# Designing an antibody against an acyl carrier protein

Our target is an acyl carrier protein from Eisenbergiella. The site we're looking at is mostly helical, with hydrophobic side chains flanked by charged ones.

Here is the target: METVQEKVIHLIQKIGVEEEVKPEASLMDDLGLESLQIYTMLSDLEILFSIRIPEKVLMRVDTVQDMVNEIQKILGVS

And here is our starting antibody Fv: VH: EVQLQQSGTVLARPGASVKMSCEASGYTSDLNTIHWLKKRPGQGLEWIGTIIALLGETSYNQRFKGKAKLTAVTSTSTAYMELSSLTNEDSAVYYCTRGDPLQSGGKTLAYWGQGTTLTVSS VL: DIQMTQTTSSLSASLGDRVTISCRASQDIENELTWYQQKPDGTVKLLIYYASNLHSGVPSRFSGSGSGTDYSLTISNLEQEDVANYFCQQTYDFPLTFGGGTKLEIK

Predicted complex (target, then binder):
């Protein structure tokens, strides 16, 4: 069973990120993701976890770990 | 621009299985996330489930677990839905759709296939 | 499951009229309400998302309003091309659910 972190990293890798996806990497600055890719990823994560990710969450997300933390918070896991 | 082309009309007997397809096409066609819907005459639409093609992961409406199986082949930009143990209740038009993550959102139905009609008769 | 109800199944109006189509959710859906138009030929167009935002390419005579459980689609200055079935969808929770539709005809 994959953790939230493993699923998020797996999704980013499937988008086609060539470098190693580290939790501390910035989605835009380090991994080079563009707006369409990030919004598509958010949509996929909502479906994958059957959750609602409010638009304001993007204001708090810079890194892979930030995204993982927000999803864990919504799911109520630590 | 993305077009979704669905497979043709299916006639089936009760108890059979059918597999229908949804092919994305266009210069930038990208089989990402595909929603599947059921429309029966005189009834509203029902969401069957969604497949995240890049992961092969699925989310199903509980009503359709065991009835529908969603798969995708990313190399051909084609999503599939298999319906098993068919009954008269499965006679419907089935649509594949995808969202618009940059504008309306990925859970909305921004792009539609033309529909596949399934008729199950005894 | 969140039930979406459109109590008016059909509506008849004249060219140039303003009509309002209602959609009610069984719980607060925080404006996660989308409106669709299905033409008689079967083609479907997304009109309004997040209760009030006009989708690209949709004429401005279409507008959406509402909050909480009660939402409306308004069509101003009706044209012949507006003959269609109009239905709502909530995206707040899974399973995604739909209203039963309101068929608009021009008399």
């Amino acid at each position: 069973m994959e953790t939230v972190q493993e699923k998020v990293i797996h999704l980013i890798q499937k988008i086609g990120v060539e470098e190693e996806v580290k939790p501390e990497a910035s989605l835009m600055d380090d991994l080079g993701l563009e707006s369409l890719q990030i919004y598509t990823m958010l949509s996929d994560l909502e479906i994958l976890f059957s959750i609602r990710i409010p638009e304001k969450v993007l204001m708090r997300v810079d890194t892979v770990q930030d995204m993982v933390n927000e999803i864990q918070k919504i799911l109520g896991v630590s | 621009e993305v077009q979704l082309q669905q497979s043709g009309t299916v006639l089936a007997r009760p108890g059979a299985s059918v597999k229908m397809s949804c092919e994305a096409s266009g210069y930038t066609s990208d089989l990402n996330t595909i929603h599947w819907l059921k429309k029966r005459p005189g009834q509203g639409l029902e969401w069957i489930g969604t497949i995240i093609a890049l992961l092969g992961e699925t989310s199903y409406n509980q009503r359709f677990k065991g009835k529908a199986k969603l798969t995708a082949v990313t190399s051909t930009s084609t999503a599939y839905m298999e319906l098993s143990s068919l009954t008269n209740e499965d006679s419907a038009v089935y649509y594949c759709t995808r969202g618009d993550p940059l504008q309306s959102g990925g859970k909305t139905l921004a792009y539609w296939g033309q529909g596949t009609t399934l008729t199950v008769s005894s | 499951d969140i039930q979406m109800t459109q109590t008016t199944s059909s509506l008849s109006a004249s060219l140039g009229d303003r009509v309002t189509i209602s959609c009610r959710a069984s719980q607060d859906i925080e404006n996660e309400l989308t409106w669709y138009q299905q033409k008689p030929d079967g083609t479907v167009k997304l009109l309004i998302y997040y209760a009030s935002n006009l989708h690209s390419g949709v004429p401005s005579r279409f507008s959406g309003s509402g909050s909480g459980t009660d939402y409306s689609l308004t069509i101003s200055n009706l044209e012949q091309e507006d003959v269609a079935n109009y239905f709502c969808q909530q995206t707040y929770d899974f399973p995604l659910t739909f209203g039963g539709g309101t068929k608009l005809e021009i008399k």

Every structure and outcome you'll meet is computed, and nothing is measured in the lab. HC and LC mark the antibody's heavy and light chains, each numbered sequentially; residues without a chain label belong to the target.

At the outset, the second HC binding loop lies over L11, I47 and L48, the third reaches L36 and Y39, and the light chain meets R52. Each mutant is made from the running best and compared with it.

## HC L55M + L102F + G106D

HC L55 rests on H10 and L11, HC L102 lies against S35, L36 and Y39, and HC G106 grazes S43. With methionine, phenylalanine and aspartate in their places, predicted affinity falls sharply.

The methionine keeps its partners, but the phenylalanine only brushes L36, the pose moves, and HC P101 leaves Y39 and T40. The aspartate lands beside D44, so charge repulsion may contribute.

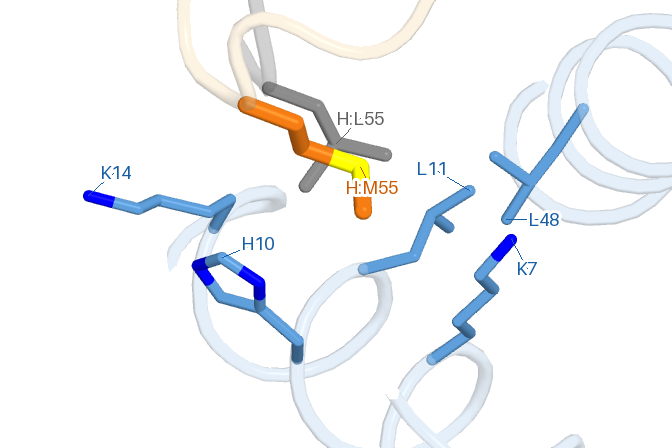
HC L55M near H10 and L11, with the old side chain gray, the new one orange and target residues blue. Only one of the repeated predictions is pictured each time, with dashes for its possible hydrogen bonds; some don't hold up in repeat predictions, and the text doesn't count them.

## HC L55F + L102G + LC E32D

Now we enlarge HC L55, beside H10 and L11, strip HC L102 of the side chain touching S35, L36 and Y39, and shorten LC E32, which pairs with R52. Predicted affinity falls.

HC F55 meets L11 and K14, and LC D32 keeps the salt bridge without the packing. Glycine hardly reaches L36, so lost hydrophobic contact is a plausible cost.

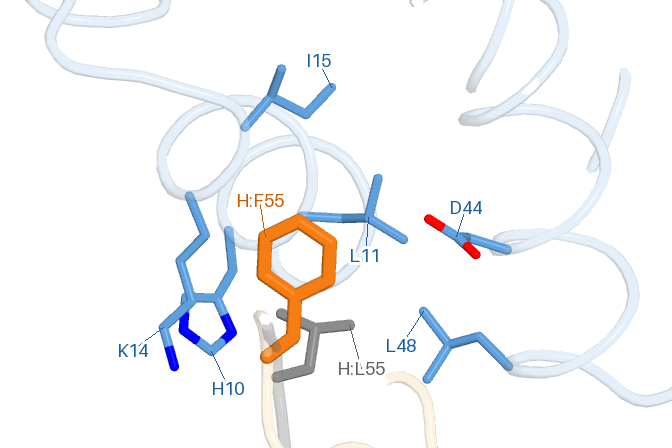
HC L55F among H10, L11 and K14.

## HC L54I + L102D + LC Y92W

HC L54 leans on K14, HC L102 on the L36 patch, and LC Y92 on R52. These substitutions bring a steep fall in predicted affinity.

Isoleucine and tryptophan keep their partners, but the aspartate only skims L36 and T40, and LC E30 loses its salt bridge to R52. Both ends of the interface seem to suffer.

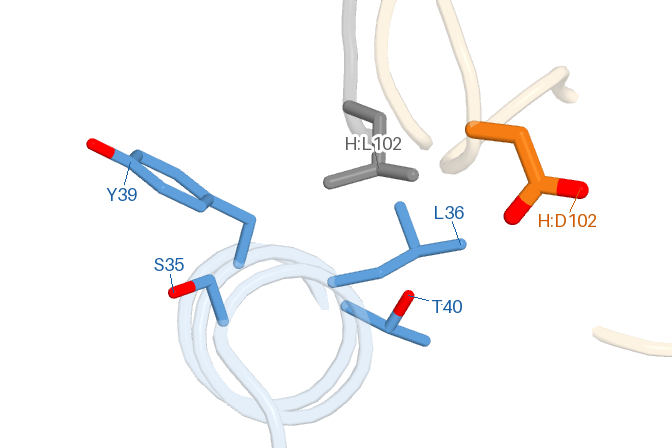
HC L102D with S35, L36, Y39 and T40.

## HC N32R + P101Y + G106L

HC N32 has no lasting contact, HC P101 sits on Y39 and T40, and HC G106 just reaches S43. Change all three, and predicted affinity falls a long way.

The new leucine gains packing against S43, but the arginine finds no partner and the tyrosine merely grazes T40. Neighbouring HC L102 loses its packing too, perhaps because the rigid proline helps shape this loop.

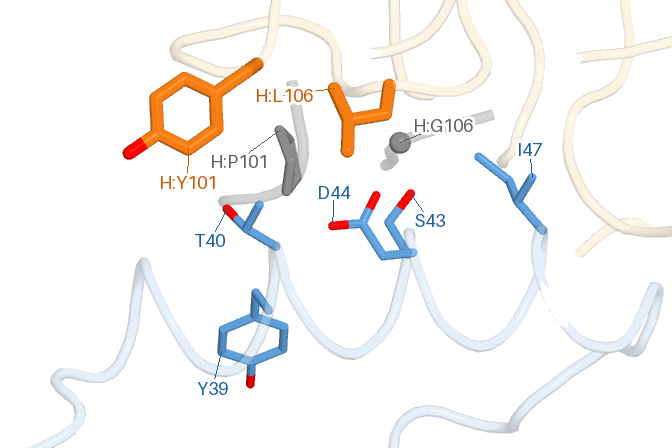
HC G106L + P101Y near Y39, T40 and S43.

## HC T33V + L54F + L102S

HC T33 hydrogen-bonds to D44, HC L54 touches K14, and HC L102 covers the L36 patch. For this mutant, predicted affinity falls.

Valine has no hydroxyl to offer D44, and serine makes no lasting contact, while phenylalanine stays on K14. Those losses probably outweigh new hydrogen bonds elsewhere, to S50 and R52.

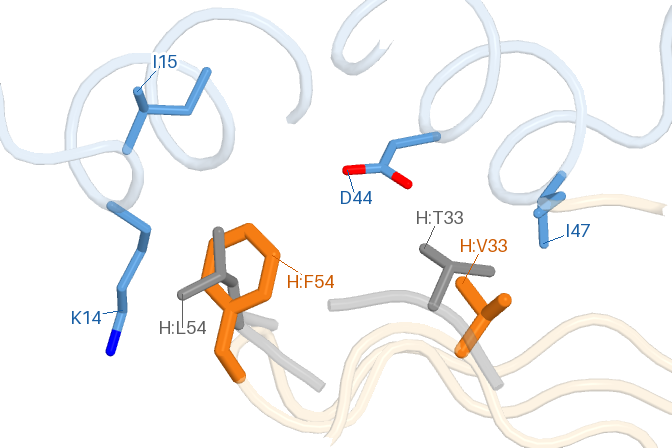
HC L54F + T33V with K14, D44 and I47.

## HC I52L + E57Q + LC E30G

HC I52 nestles against D44, I47 and L48. HC E57 touches L48 near the similarly charged E2, and LC E30 pairs with R52. When we replace them, predicted affinity falls sharply.

Glutamine removes the like-charge pairing and keeps L48. However, leucine lets go of D44 and glycine gives up the salt bridge, which may cost more than that relief is worth.

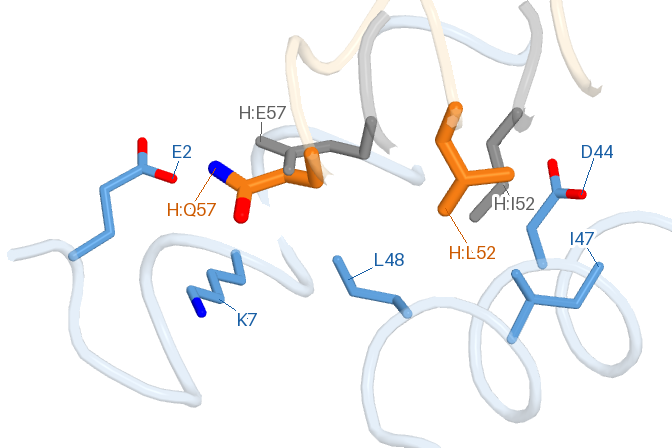
HC I52L + E57Q near E2, D44, I47 and L48.

## HC L55F + LC F94L

Here we add a ring at HC L55, on H10 and L11, and remove one at LC F94, on E46, I47 and S50. The result is a fall in predicted affinity.

HC F55 adds K7 and L48 to its contacts, while LC L94 loses E46. The contacts don't clearly explain this one; touching more residues needn't mean fitting better.

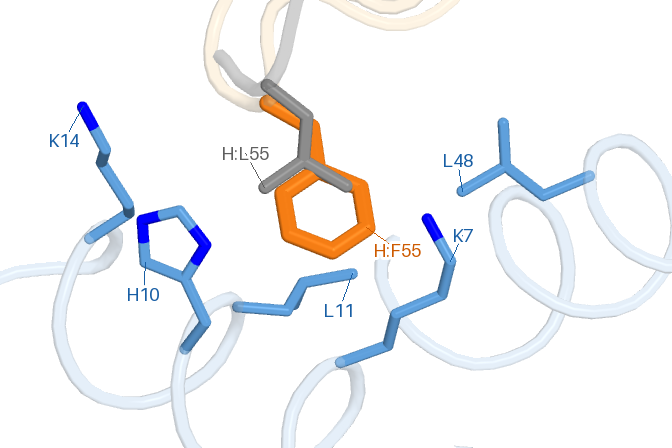
HC L55F with K7, H10, L11 and L48.

## HC L55V + E57V + S59Y

These positions share a loop: HC L55 meets H10 and L11, HC E57 meets L48, and HC S59 meets I47. Predicted affinity falls steeply.

The complex is too uncertain for us to read contacts. Tyrosine might crowd the space serine occupies, but that is conjecture.

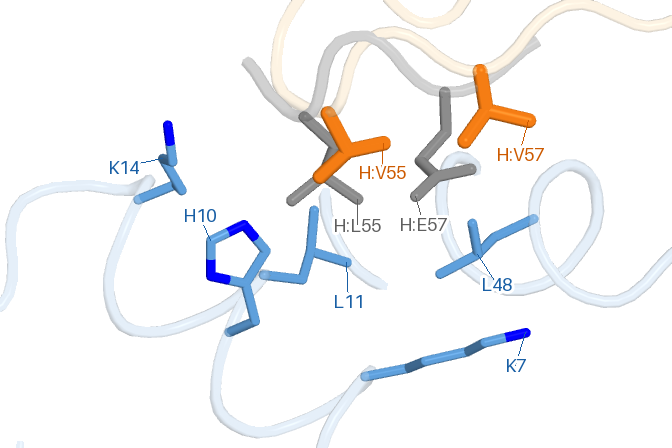
HC L55V + E57V near H10, L11 and L48.

## HC I52R + S59M

Both HC I52 and HC S59 touch I47, and the isoleucine also meets D44 and L48. With arginine and methionine there, we get a large fall in predicted affinity.

No dependable binding arrangement emerges. Arginine could in principle pair with D44, but its charge may be poorly tolerated beside I47 and L48.

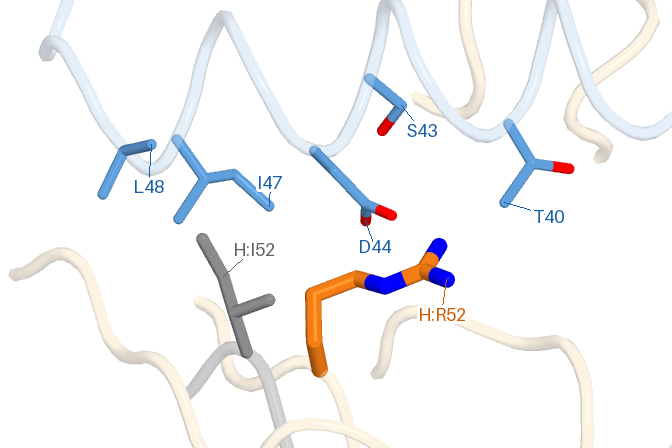
HC I52R with D44, I47 and L48.

## HC I52F + S104G + LC F94M

We put a ring at HC I52, over D44, I47 and L48. We also trim HC S104, which has no regular partner, and replace LC F94, on E46, I47 and S50. Predicted affinity rises, and this becomes the running best.

HC F52 keeps all three partners, HC G104 stays free, and LC M94 holds I47 and S50. HC L31 now settles against K14 and D44, although HC T33 loses its hydrogen bond. The ring may fill this hydrophobic surface better, but we can't separate the three substitutions.

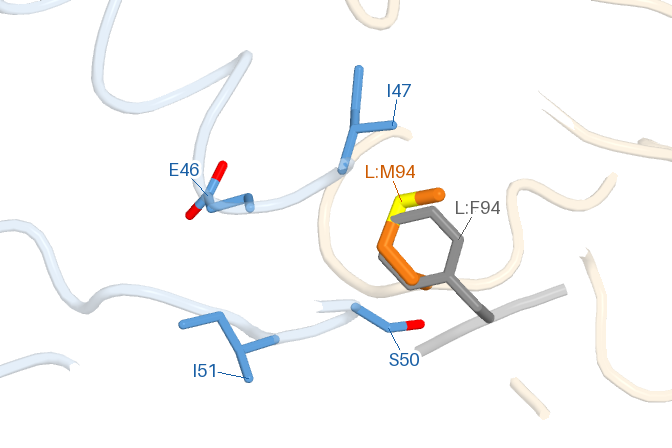
LC F94M beside E46, I47 and S50.

## HC T50K + F52W + L54V

In our new running best, HC T50 touches I47, HC F52 covers D44, I47 and L48, and HC L54 brushes K14. With these substitutions, predicted affinity falls sharply.

The antibody can't be placed reliably. A charge beside I47, or an oversized ring, could be responsible.

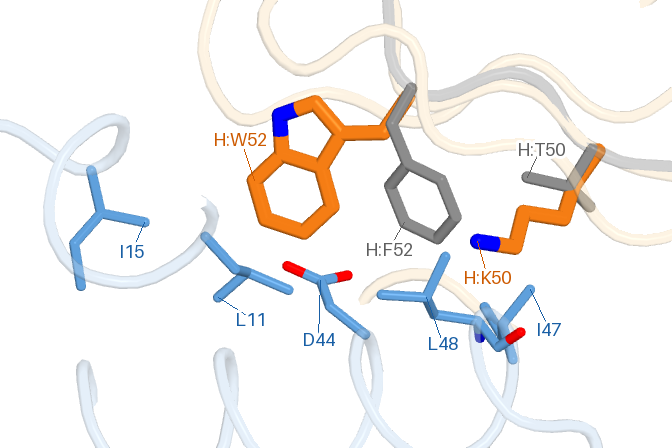
HC F52W + T50K, laid onto the earlier design's pose, near D44, I47 and L48.

## HC F52I + L55F + K107P

We return HC F52, on D44, I47 and L48, to isoleucine and enlarge HC L55, on H10, L11 and K14. Proline replaces HC K107, which pairs with E46 and touches I47. Predicted affinity falls by a wide margin.

We have no trustworthy geometry here. Proline cannot make that salt bridge and may distort the loop, though the other substitutions could matter too.

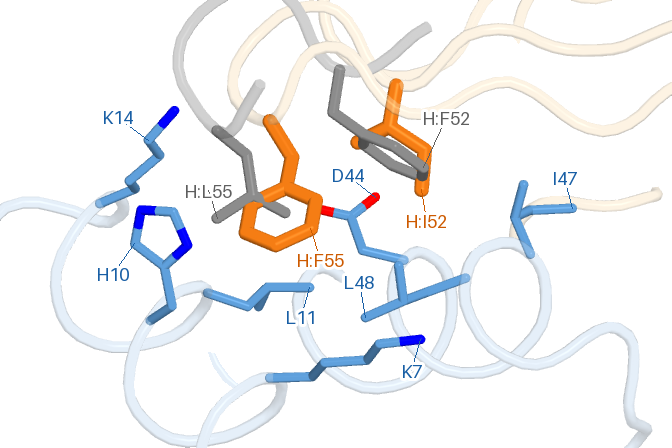
HC L55F + F52I with L11, K14, I47 and L48.

## HC E57N + L102W + K107W

HC E57 lies on L48, HC L102 on L36, and HC K107 against E46 and I47. Bring in an asparagine and two tryptophans, and predicted affinity falls steeply.

Again the placement is unresolved. Added bulk and removal of the lysine's charge opposite E46 are both reasonable suspects.

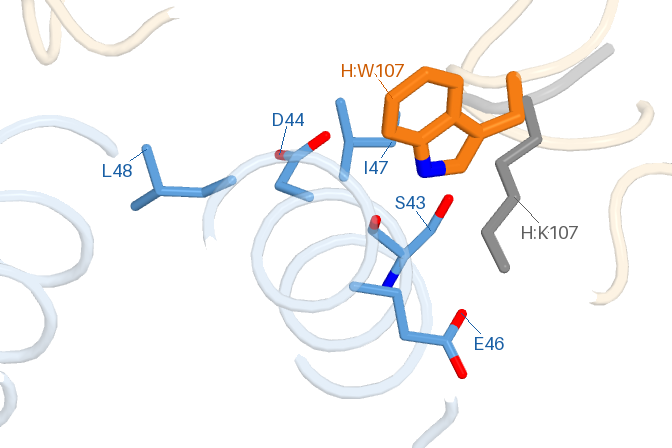
HC K107W, superimposed on the earlier design's pose, near S43, E46 and I47.

## HC L54T + G105N

HC L54 only grazes K14, and HC G105 only grazes S43. With polar side chains at both, predicted affinity rises, so we carry the pair forward.

Threonine now sits against K14 and asparagine against S43. Two marginal contacts become fuller ones, and either could account for the gain.

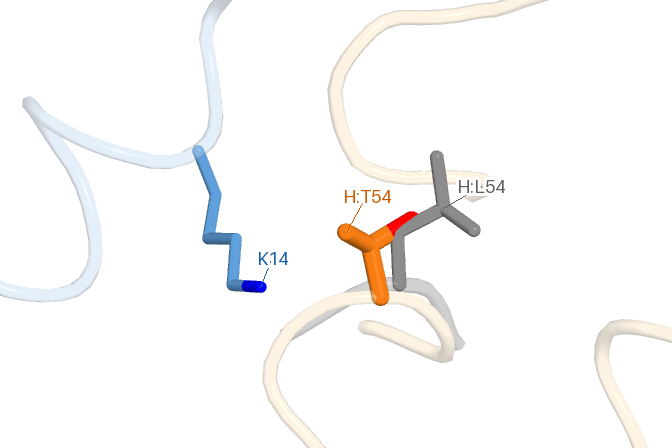
HC L54T beside K14.

## HC Q103L + G106A + LC H55Q

Neither HC Q103 nor LC H55 has a persistent target contact, while HC G106 hydrogen-bonds to S43 through its backbone. Predicted affinity rises with this mutant, making it the running best.

Alanine keeps that bond and adds packing on S43, as HC N105 loses its own. The leucine brushes L36, and LC Q55 remains out of contact. A methyl group may suit the space beside S43, though its effect isn't isolated.

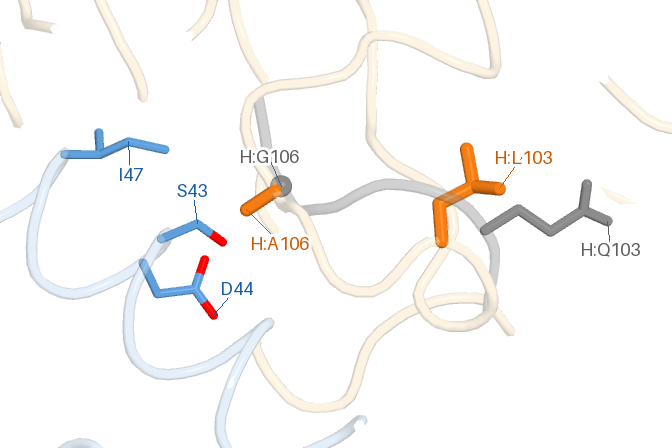
HC G106A + Q103L with S43, D44 and I47.

## HC L102W + LC Y92E

By now HC L102 only skims L36, while LC Y92 lies along R52 and makes a backbone hydrogen bond to it. With tryptophan and glutamate, predicted affinity falls.

The tryptophan reaches E34 and Q37, and the glutamate forms a salt bridge with R52. But the backbone bond goes, and LC E30 loses its own bridge. A third acid may simply compete for the same arginine.

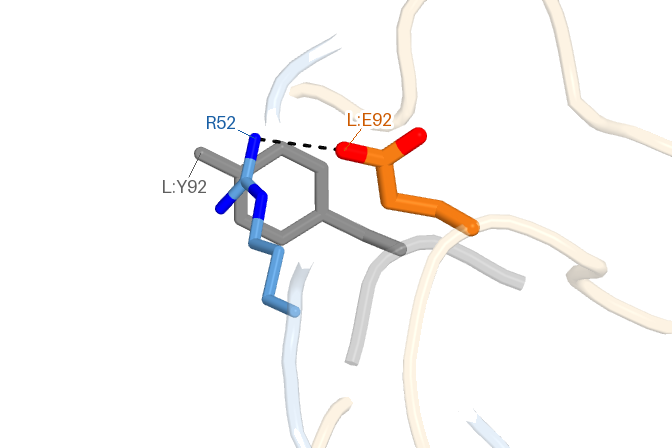
LC Y92E beside R52.

## HC L31S + F52I

HC L31 is tucked against L11, K14, I15 and D44, and HC F52 against D44, I47 and L48. We shrink both, and predicted affinity falls sharply.

Serine hydrogen-bonds to D44, as does HC T33, but isoleucine retains only D44. The new bonds apparently can't make up for the hydrophobic packing lost at these two positions.

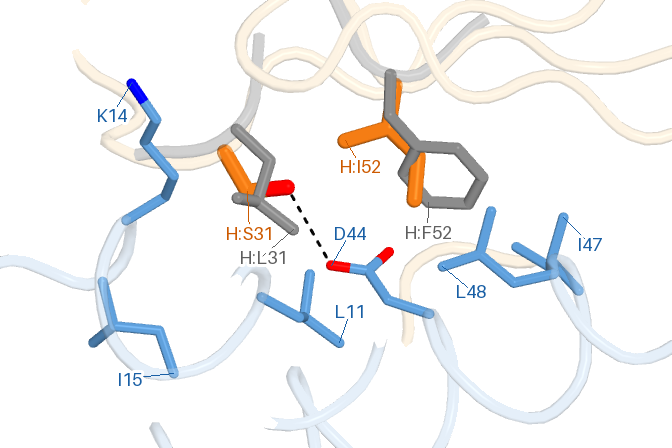
HC F52I + L31S with L11, I15, D44, I47 and L48.

## The overall best, and what this target wants

Our best design carries HC I52F + L54T + Q103L + S104G + G105N + G106A and LC H55Q + F94M. Its predicted affinity is far above the start's, and its interface is modelled with confidence.

Here is its sequence: VH: EVQLQQSGTVLARPGASVKMSCEASGYTSDLNTIHWLKKRPGQGLEWIGTIFATLGETSYNQRFKGKAKLTAVTSTSTAYMELSSLTNEDSAVYYCTRGDPLLGNAKTLAYWGQGTTLTVSS VL: DIQMTQTTSSLSASLGDRVTISCRASQDIENELTWYQQKPDGTVKLLIYYASNLQSGVPSRFSGSGSGTDYSLTISNLEQEDVANYFCQQTYDMPLTFGGGTKLEIK

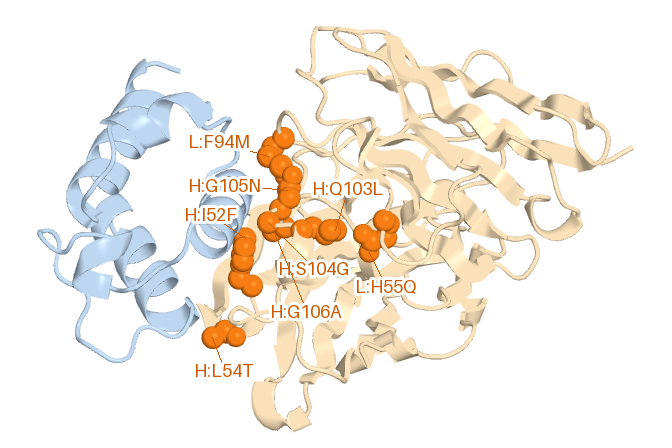
The whole final complex, with the target pale blue, the binder pale orange and side chains that differ from the start as orange spheres.

So what do the predictions favor? Since substitutions come in groups, these lessons are inferences. At the centre, they favor hydrophobic coverage: leucine at HC 31 against L11 and I15, phenylalanine at HC 52 over I47 and L48, and leucine at HC 55 on H10 and L11. HC T50, HC S59 and LC M94 complete the surroundings of I47.

Around that centre, they favor matched charges, with HC K107 opposite E46, and LC E30 and LC E32 opposite R52, where LC Y92 adds packing. Modest side chains seem to suit the remaining contacts: threonine at HC 54 by K14 and alanine at HC 106 by S43.

They argue against charged residues at HC 50 or 52, an acid or bulky group at HC 106, giving up the salt bridges, and trading the central hydrophobic packing for hydrogen bonds.